Designing an antibody against a DUF2190 family protein

The target is a DUF2190 family protein from Micrococcales: MAGQNVIVALSISPQVLLSQQLAITEAALYTVPAATSVKIAQGTLCNVTSAPVVVYLSIVKAGGTMGDGTHRVISGYSLLANDTLSLRDYLGGAMLGPGDFIAGYSSTATAVDLVISGTVHA

The starting antibody Fv is: VH: EVQLVESGGGLVQPGGSLRLSCAASEFTISDYDMSWVRQAPGKGLEWVSVIYGGGDTHYADSVKGRFTISRDSSKNTLYLQMNSLRAEDTAVYYCARIDDPYRFDYWGQGTLVTVSS VL: DIQMTQPPSPLFASVGDRVTITCRASQSIKNFLAWYQQKPGKAPKLLIYKASNLASGVPSRFSGSGSETEFTLTISSLQPDDFATYYCQQNYELPLTFGQGTKVEIK

Computed backbone of the complex, before any changes:
């Protein structure tokens, strides 16, 4: 079944979509479930270390290839020690359909916490 | 069993170019991060470059701007284009696969690149 | 960049010895440390990952320990097949870096 239209969804569920640390290799971090649409509300990237860390973040359509250099929302941003980047202006309001996914990584393992929240429309 | 076979090494003059190949078998190369690691004669291992399964690339500072890592998924082959070669690039070049957690789990047998007048 | 240091080299030992190889990082790398074995004319072979996890097919006489900046590879009873060079490698941050290697030679 196709994803729900946000106007006619049977349910609308606000929630944290993902909360995890970035690895030093690119990975799909959140994939929109079947028969579901998602609207991203906001998110943060937080450097929990005392040194700068470079971050990468992409939104990729279902069936697309992450990391082919064409889907970046953030590409090589230097996130300062103990600093937080708000993702509201970059991701807020983004509409994702079934199988669309968020991918990302950082230059240092276990250094950057990513939290994204939004609404799930089923 | 997973196999990685490098080729394309040889003797080249300073300022010259070479293209190394690494043919992969028993896995799909674009499903993994792939790396080149080199070892100068009598010396230790030095990381050269990585291409992520998704296509992003990163390089050691010593080769940045001169070397280009790439792959051809239809041939299941990893490449290293080496331009503006210098004597310090003389080494055995290994192709290696990266697995989670981020480690070099399979290596090829290496191909020798010699840069001398 | 994170420097990895492996003193001393070479390390002389006899079959049956307990061999300890150390590795030091210039800054904390938590447990993001791998060990490789390399014999002359051969490619490196993964022994240990995440500081202490044995790779598939590696004999149980090999073990790894340590965290943060100080790491140890131990061979509990050295076998003839274990005379080789051992490298530590950090995978905590880019660029990836190796130690200089520690060669284990027959006494």
């Amino acid at each position: 079944m196709a994803g729900q239209n946000v106007i006619v969804a049977l349910s609308i569920s606000p929630q944290v979509l993902l909360s995890q640390q970035l690895a030093i290799t690119e990975a799909a971090l959140y994939t929109v479930p079947a028969a579901t649409s998602v609207k991203i509300a906001q998110g943060t990237l937080c450097n929990v270390t005392s040194a700068p860390v470079v971050v990468y973040l992409s939104i990729v359509k279902a069936g697309g290839t992450m990391g082919d250099g064409t889907h970046r929302v953030i590409s090589g941003y230097s996130l300062l020690a103990n600093d937080t980047l708000s993702l509201r202006d970059y991701l807020g309001g983004a509409m994702l359909g079934p199988g669309d996914f968020i991918a990302g990584y950082s230059s240092t393992a276990t250094a950057v916490d990513l939290v994204i929240s939004g609404t799930v429309h089923a | 069993e997973v196999q990685l076979v490098e080729s394309g090494g040889g003797l080249v003059q300073p300022g010259g170019s070479l293209r190394l190949s690494c043919a992969a078998s028993e896995f799909t190369i674009s499903d993994y991060d792939m790396s080149w690691v080199r070892q100068a004669p009598g010396k230790g291992l030095e990381w050269v470059s990585v291409i992520y399964g998704g296509g992003d690339t990163h390089y050691a500072d010593s080769v940045k701007g001169r070397f280009t890592i790439s792959r051809d998924s239809s041939k299941n082959t990893l490449y290293l284009q080496m331009n503006s070669l210098r004597a310090e690039d003389t080494a055995v070049y290994y192709c290696a696969r990266i697995d989670d957690p981020y480690r070099f789990d399979y290596w090829g047998q290496g191909t020798l690149v010699t840069v001398s007048s | 960049d994170i420097q990895m240091t492996q003193p001393p080299s070479p390390l002389f030992a006899s079959v049956g010895d307990r061999v300890t190889i150390t590795c030091r990082a210039s800054q904390s790398i938590k447990n993001f440390l791998a060990w490789y074995q390399q014999k002359p004319g051969k490619a490196p072979k993964l022994l240990i990952y995440k500081a202490s996890n044995l790779a598939s097919g590696v004999p149980s006489r090999f073990s790894g320990s340590g965290s943060e900046t100080e790491f140890t590879l131990t061979i509990s009873s050295l076998q003839p097949d274990d005379f080789a060079t051992y490298y530590c490698q950090q995978n905590y941050e880019l660029p990836l870096t190796f130690g200089q290697g520690t060669k284990v030679e027959i006494k």

All structures and effects described here are computed predictions, unverified by measurement. H: and L: mark the antibody's heavy and light chains, each numbered sequentially, and unprefixed residues belong to the target.

Problem. The first design combines H:Asp31Ser, H:Asp33Glu and H:Tyr102Phe. H:Asp31 has no steady contact, H:Asp33 hydrogen-bonds to Thr25, and H:Tyr102 rests against Ile24 and Thr25. Is my colleague right to expect poorer binding than with the starting antibody?

Solution. No, predicted binding is stronger. H:Ser31 stays clear of the target, and H:Phe102 keeps the same packing without a hydroxyl. The longer H:Glu33 hydrogen-bonds to the Glu26 backbone, despite that residue's like charge. Its reach may help, but the mutations cannot be credited separately. This becomes the parent sequence, the best design so far and the basis for the next.

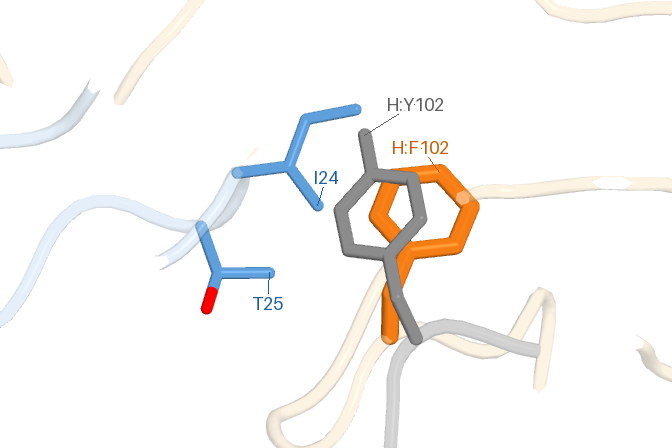
H:Tyr102Phe beside Ile24 and Thr25, with the old side chain gray, the new one orange and target residues blue. Throughout, dashed lines are the polar contacts of just the one model drawn; only those that persist from model to model count as bonds in the text.

Problem. L:Phe32 lies against Ala109 and Thr110, while L:Leu96 grazes Ile24. Predict the effect of L:Phe32Leu with L:Leu96Lys on complex formation.

Solution. Complex formation is predicted to be strongly disfavoured, and the parent stays. No reliable binding arrangement emerges, so new contacts cannot be described. Losing a flat ring or putting a charge near hydrophobic Ile24 could each be responsible.

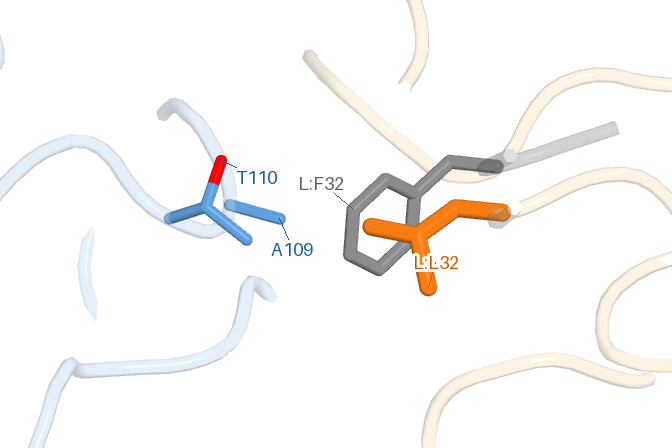
L:Phe32Leu with Ala109 and Thr110.

Problem. H:Tyr52 hydrogen-bonds to the Ile24 backbone and packs against Thr25 and Tyr105. L:Lys30 hydrogen-bonds to Thr110, and L:Tyr92 covers Thr108 and Ala109, bonding backbone to backbone with the latter. Do H:Tyr52Leu, L:Lys30Leu and L:Tyr92Phe together undermine what the parent does well?

Solution. Yes, predicted binding is far worse, and all are discarded. The antibody's placement is too uncertain to read contacts. Each mutation removes a polar group, so lost hydrogen bonds are a plausible cause, though this design cannot show which matters.

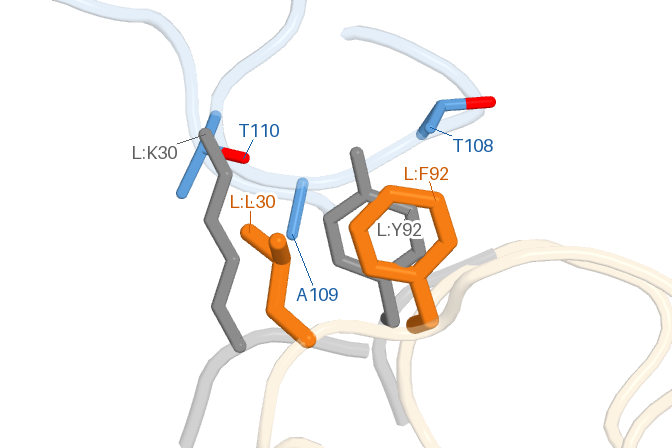
L:Tyr92Phe and L:Lys30Leu with Thr108, Ala109 and Thr110.

Problem. H:Glu33 bonds to the Glu26 backbone but sits near its negative charge. Should H:Glu33His be considered a gain-of-binding variant?

Solution. No, it is predicted to lose binding, so glutamate stays. Histidine keeps the backbone bond, removes the like charge and leans on Thr25, while H:Asp56 loses its packing against Tyr56. The local contacts do not explain the decline, although the ring may unsettle its neighbours.

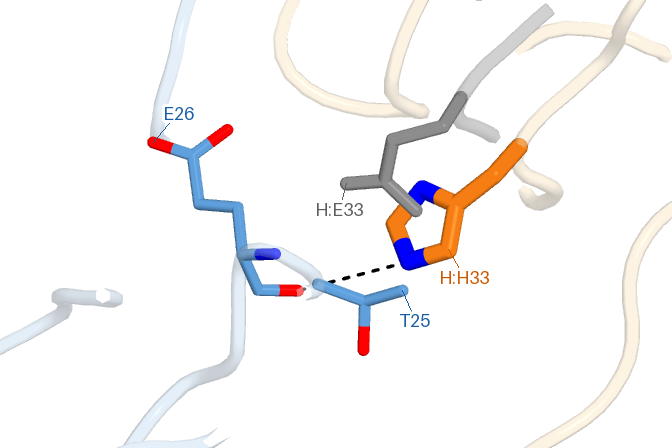
H:Glu33His with Thr25 and Glu26.

Problem. L:Lys30 hydrogen-bonds to Thr110. Say whether L:Lys30Ser hurts or helps binding.

Solution. Neither: predicted binding is about the same, and the parent is retained. The short serine makes no lasting contact. The lysine's bond therefore seems to be worth little, as is common when water can substitute for a flexible side chain.

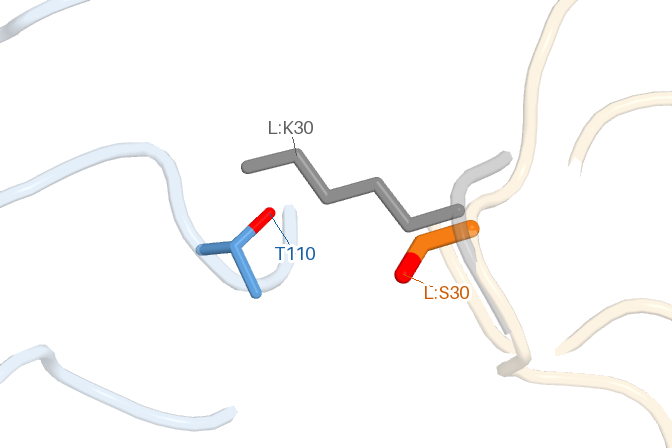
L:Lys30Ser with Thr110.

Problem. This design pairs H:Glu33Pro with L:Glu93Gln. H:Glu33 bonds to the Glu26 backbone, and L:Glu93 both packs against and hydrogen-bonds to Thr108. My colleague expects poorer binding than with the parent. Do you agree?

Solution. The prediction supports your colleague, and the pair is dropped. L:Gln93 keeps the Thr108 hydrogen bond, though not the packing. H:Pro33 only brushes Thr25, and nearby H:Asp100 loses its bond to that residue. Proline, with no polar side chain to offer Glu26, is the likelier culprit, but it is not tested alone.

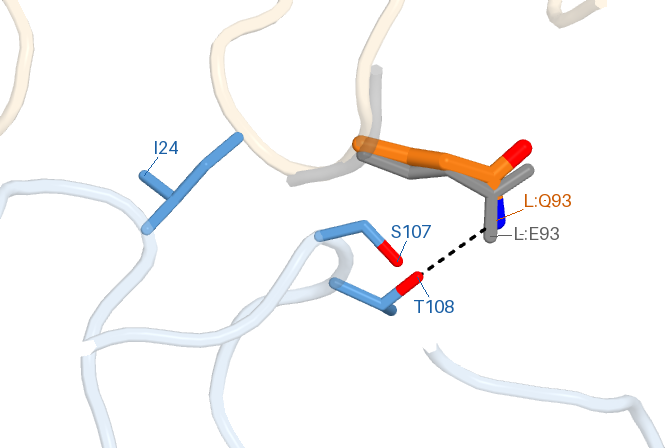
L:Glu93Gln with Ile24, Ser107 and Thr108.

Problem. H:Tyr52 bonds to the Ile24 backbone and lies against Thr25 and Tyr105. Predict how H:Tyr52Leu alone affects complex formation.

Solution. The complex is predicted to be much less favourable, so tyrosine stays. Leucine keeps only the Tyr105 packing. The bonds from H:Glu33 to Glu26 and from H:Gly53 to Gly67 also disappear, suggesting that the tyrosine's ring and hydroxyl hold the surrounding loops in register. This mutation could by itself account for the poor prediction of the earlier design containing it.

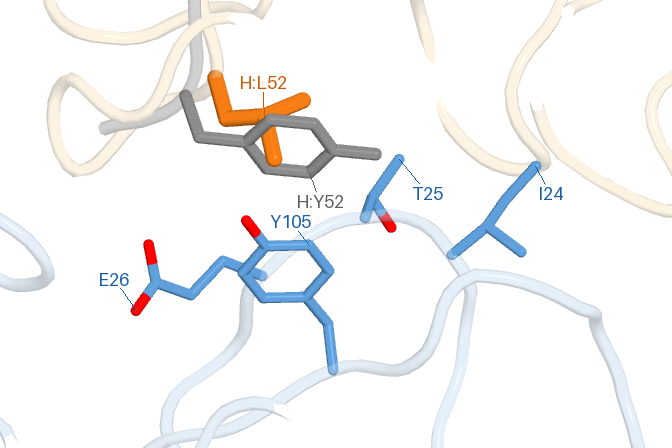
H:Tyr52Leu with Ile24, Thr25, Glu26 and Tyr105.

Problem. H:His58 packs against Tyr56 and hydrogen-bonds to Tyr105, while H:Glu33 engages the Glu26 backbone and L:Glu93 engages Thr108. Does combining H:Glu33Gly, H:His58Tyr and L:Glu93Gln undermine the parent?

Solution. Yes, severely, according to the prediction, which yields no dependable arrangement of the complex. The parent is kept. Glycine gives up the side chain that reaches Glu26, and tyrosine may be too bulky beside the target's aromatic rings, but neither idea is isolated here.

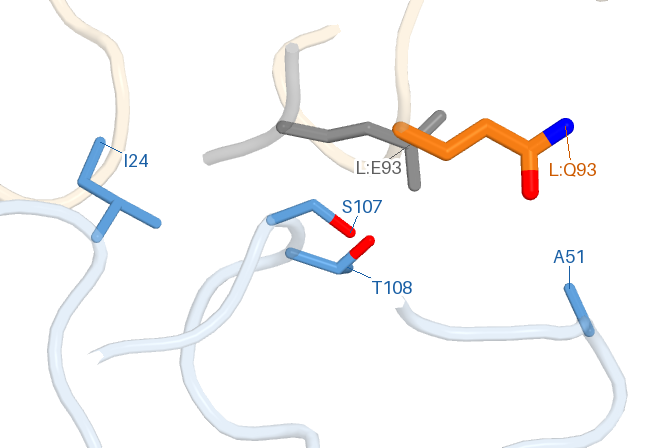
L:Glu93Gln with Ile24, Ala51, Ser107 and Thr108.

Problem. H:Asp56 forms a salt bridge with Arg72, hydrogen-bonds to Tyr105 and packs against Tyr56 and Tyr105, close to the like charge of Glu26. Is H:Asp56Glu a gain-of-binding variant?

Solution. No, modelled binding falls, and aspartate is retained. Glutamate keeps the salt bridge and the Tyr56 packing and now lies against Arg72, but it loses contact with Tyr105. The shorter side chain apparently lets one carboxylate serve Arg72 and Tyr105 at once.

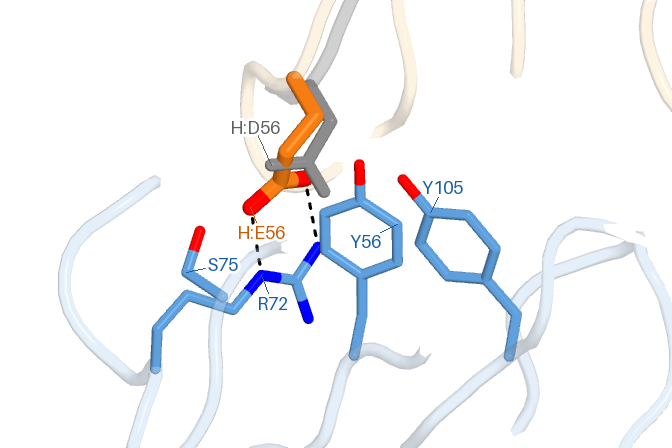
H:Asp56Glu with Tyr56, Arg72, Ser75 and Tyr105.

Problem. H:Gly53 meets the target through a backbone hydrogen bond with Gly67. Does H:Gly53Lys hurt or help binding?

Solution. It is predicted to help, and this design becomes the parent sequence. Lysine hydrogen-bonds to the Glu26 backbone and packs against Met66, and H:Asp56 no longer sits close to the charge of Glu26. A long side chain with a positive tip probably suits this spot, supplying hydrocarbon for the methionine and a donor amid acidic residues.

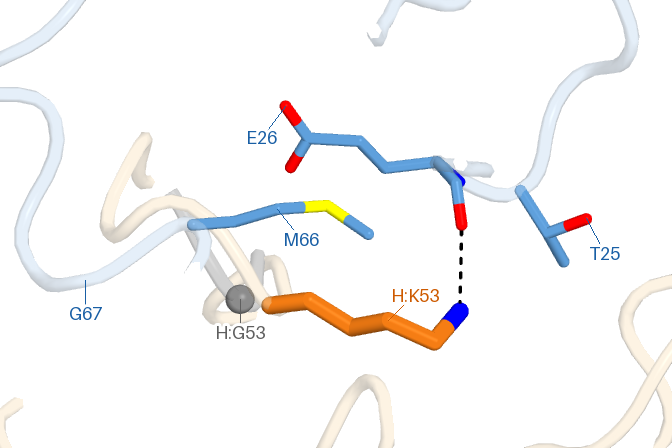
H:Gly53Lys with Thr25, Glu26, Met66 and Gly67.

Problem. The mutations are H:Tyr52Phe, H:Phe102Leu and L:Phe32Tyr. H:Tyr52 bonds to the Ile24 backbone and touches Thr25 and Tyr105, H:Phe102 covers Ile24 and Thr25, and L:Phe32 covers Ala109 and Thr110. My colleague expects weaker binding than with the parent. What is your opinion?

Solution. Your colleague is right as far as the prediction goes, and by a wide margin, so none is kept. The new residues all pack against the same partners, but H:Phe52 cannot bond to Ile24, and both H:Glu33 and H:Lys53 let go of the Glu26 backbone. The resemblance to H:Tyr52Leu points to the missing hydroxyl, though the other mutations may contribute.

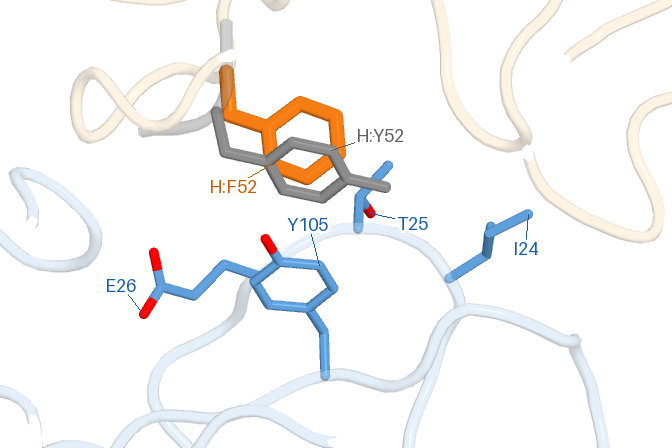
H:Tyr52Phe with Ile24, Thr25, Glu26 and Tyr105.

Problem. L:Glu93 packs against and hydrogen-bonds to Thr108, while L:Leu96 has no steady contact in the current parent. Predict the effect of L:Glu93Gln with L:Leu96Ile on complex formation.

Solution. Complex formation is predicted to be favoured, making this the new parent sequence. L:Gln93 keeps the Thr108 hydrogen bond without the packing, and L:Ile96 just reaches Ile24. These small changes do not clearly explain the gain. A neutral amide may be cheaper to bury than a carboxylate, or isoleucine may fit better. The earlier setbacks involving L:Glu93Gln may well have come from its companion mutations.

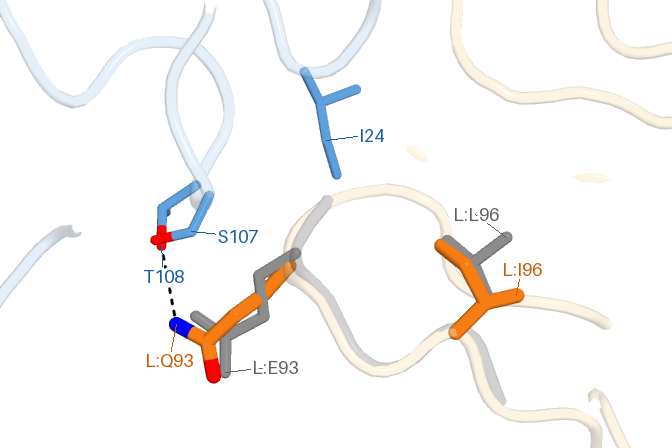
L:Glu93Gln and L:Leu96Ile with Ile24, Ser107 and Thr108.

Problem. H:Glu33 and H:Lys53 both bond to the Glu26 backbone. In this parent, H:Glu33 also rests on Thr25, and H:Lys53 touches Met66 and bonds backbone to backbone with Gly67. Do H:Glu33Pro and H:Lys53Gly undermine this arrangement?

Solution. Yes, predicted binding drops sharply, and the parent stands. Proline still packs on Thr25 and glycine keeps the Gly67 bond, but neither engages Glu26, and the Met66 contact is gone. Losing these side chains together probably loosens the hold on the Glu26 loop.

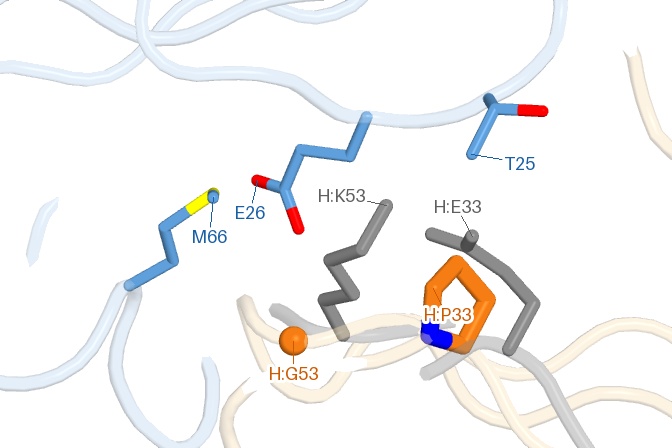
H:Lys53Gly and H:Glu33Pro with Thr25, Glu26 and Met66.

Problem. H:Glu33 packs on Thr25 and bonds to the Glu26 backbone, still near a like charge. Should H:Glu33Asn be considered a gain-of-binding variant?

Solution. No, it is expected to lose binding and is set aside. Asparagine only skims Thr25 and misses Glu26, and H:Lys53 loses its own bond to that backbone. Asparagine may be too short, yet histidine made the bond and also fared worse, so glutamate's shape or charge probably matters too.

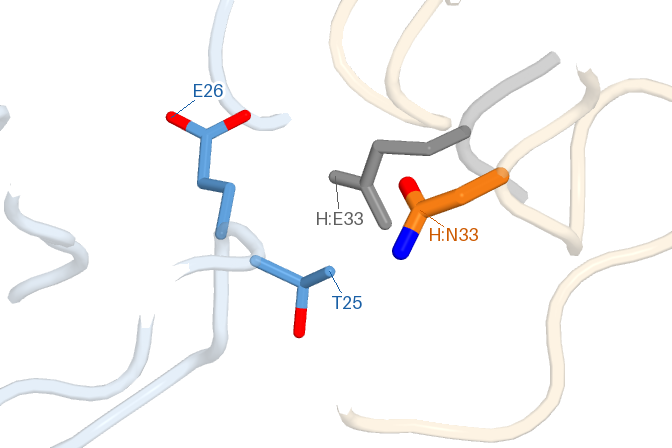
H:Glu33Asn with Thr25 and Glu26.

The best design overall carries H:Asp31Ser, H:Asp33Glu, H:Gly53Lys, H:Tyr102Phe, L:Glu93Gln and L:Leu96Ile. It is predicted to bind far better than the starting antibody, with a confidently modelled interface.

Its sequence is: VH: EVQLVESGGGLVQPGGSLRLSCAASEFTISSYEMSWVRQAPGKGLEWVSVIYKGGDTHYADSVKGRFTISRDSSKNTLYLQMNSLRAEDTAVYYCARIDDPFRFDYWGQGTLVTVSS VL: DIQMTQPPSPLFASVGDRVTITCRASQSIKNFLAWYQQKPGKAPKLLIYKASNLASGVPSRFSGSGSETEFTLTISSLQPDDFATYYCQQNYQLPITFGQGTKVEIK

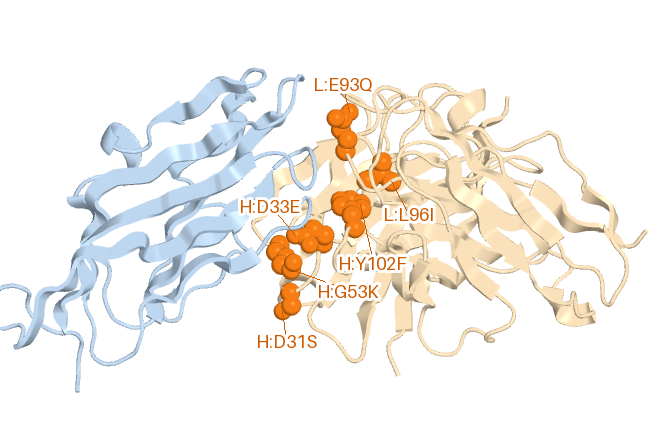
The whole final complex, with the target pale blue, the antibody pale orange and side chains that differ from the start as orange spheres.

The predictions favour a binder that grips the target's loop from Ile24 to Glu26, backbone included. They favour tyrosine at H:52 for its ring and hydroxyl, glutamate at H:33, and a long, positive lysine at H:53 reaching Glu26 and Met66, with H:Phe102 covering Ile24 and Thr25. Alongside, a short acid at H:56 links Arg72 and Tyr105, and H:His58 meets Tyr56 and Tyr105. The light chain holds Ser107 to Thr110 through the rings of L:Phe32 and L:Tyr92 and the backbone of L:Leu94. Neutral glutamine at L:93 and isoleucine at L:96 are favoured as a pair, while L:30 tolerates serine.

The predictions argue against replacing H:Tyr52, lengthening H:Asp56, or removing H:Glu33 merely to relieve a like charge. More tentatively, since these mutations come only in combinations, they discourage leucine at L:32 or H:102, tyrosine at H:58 and lysine at L:96.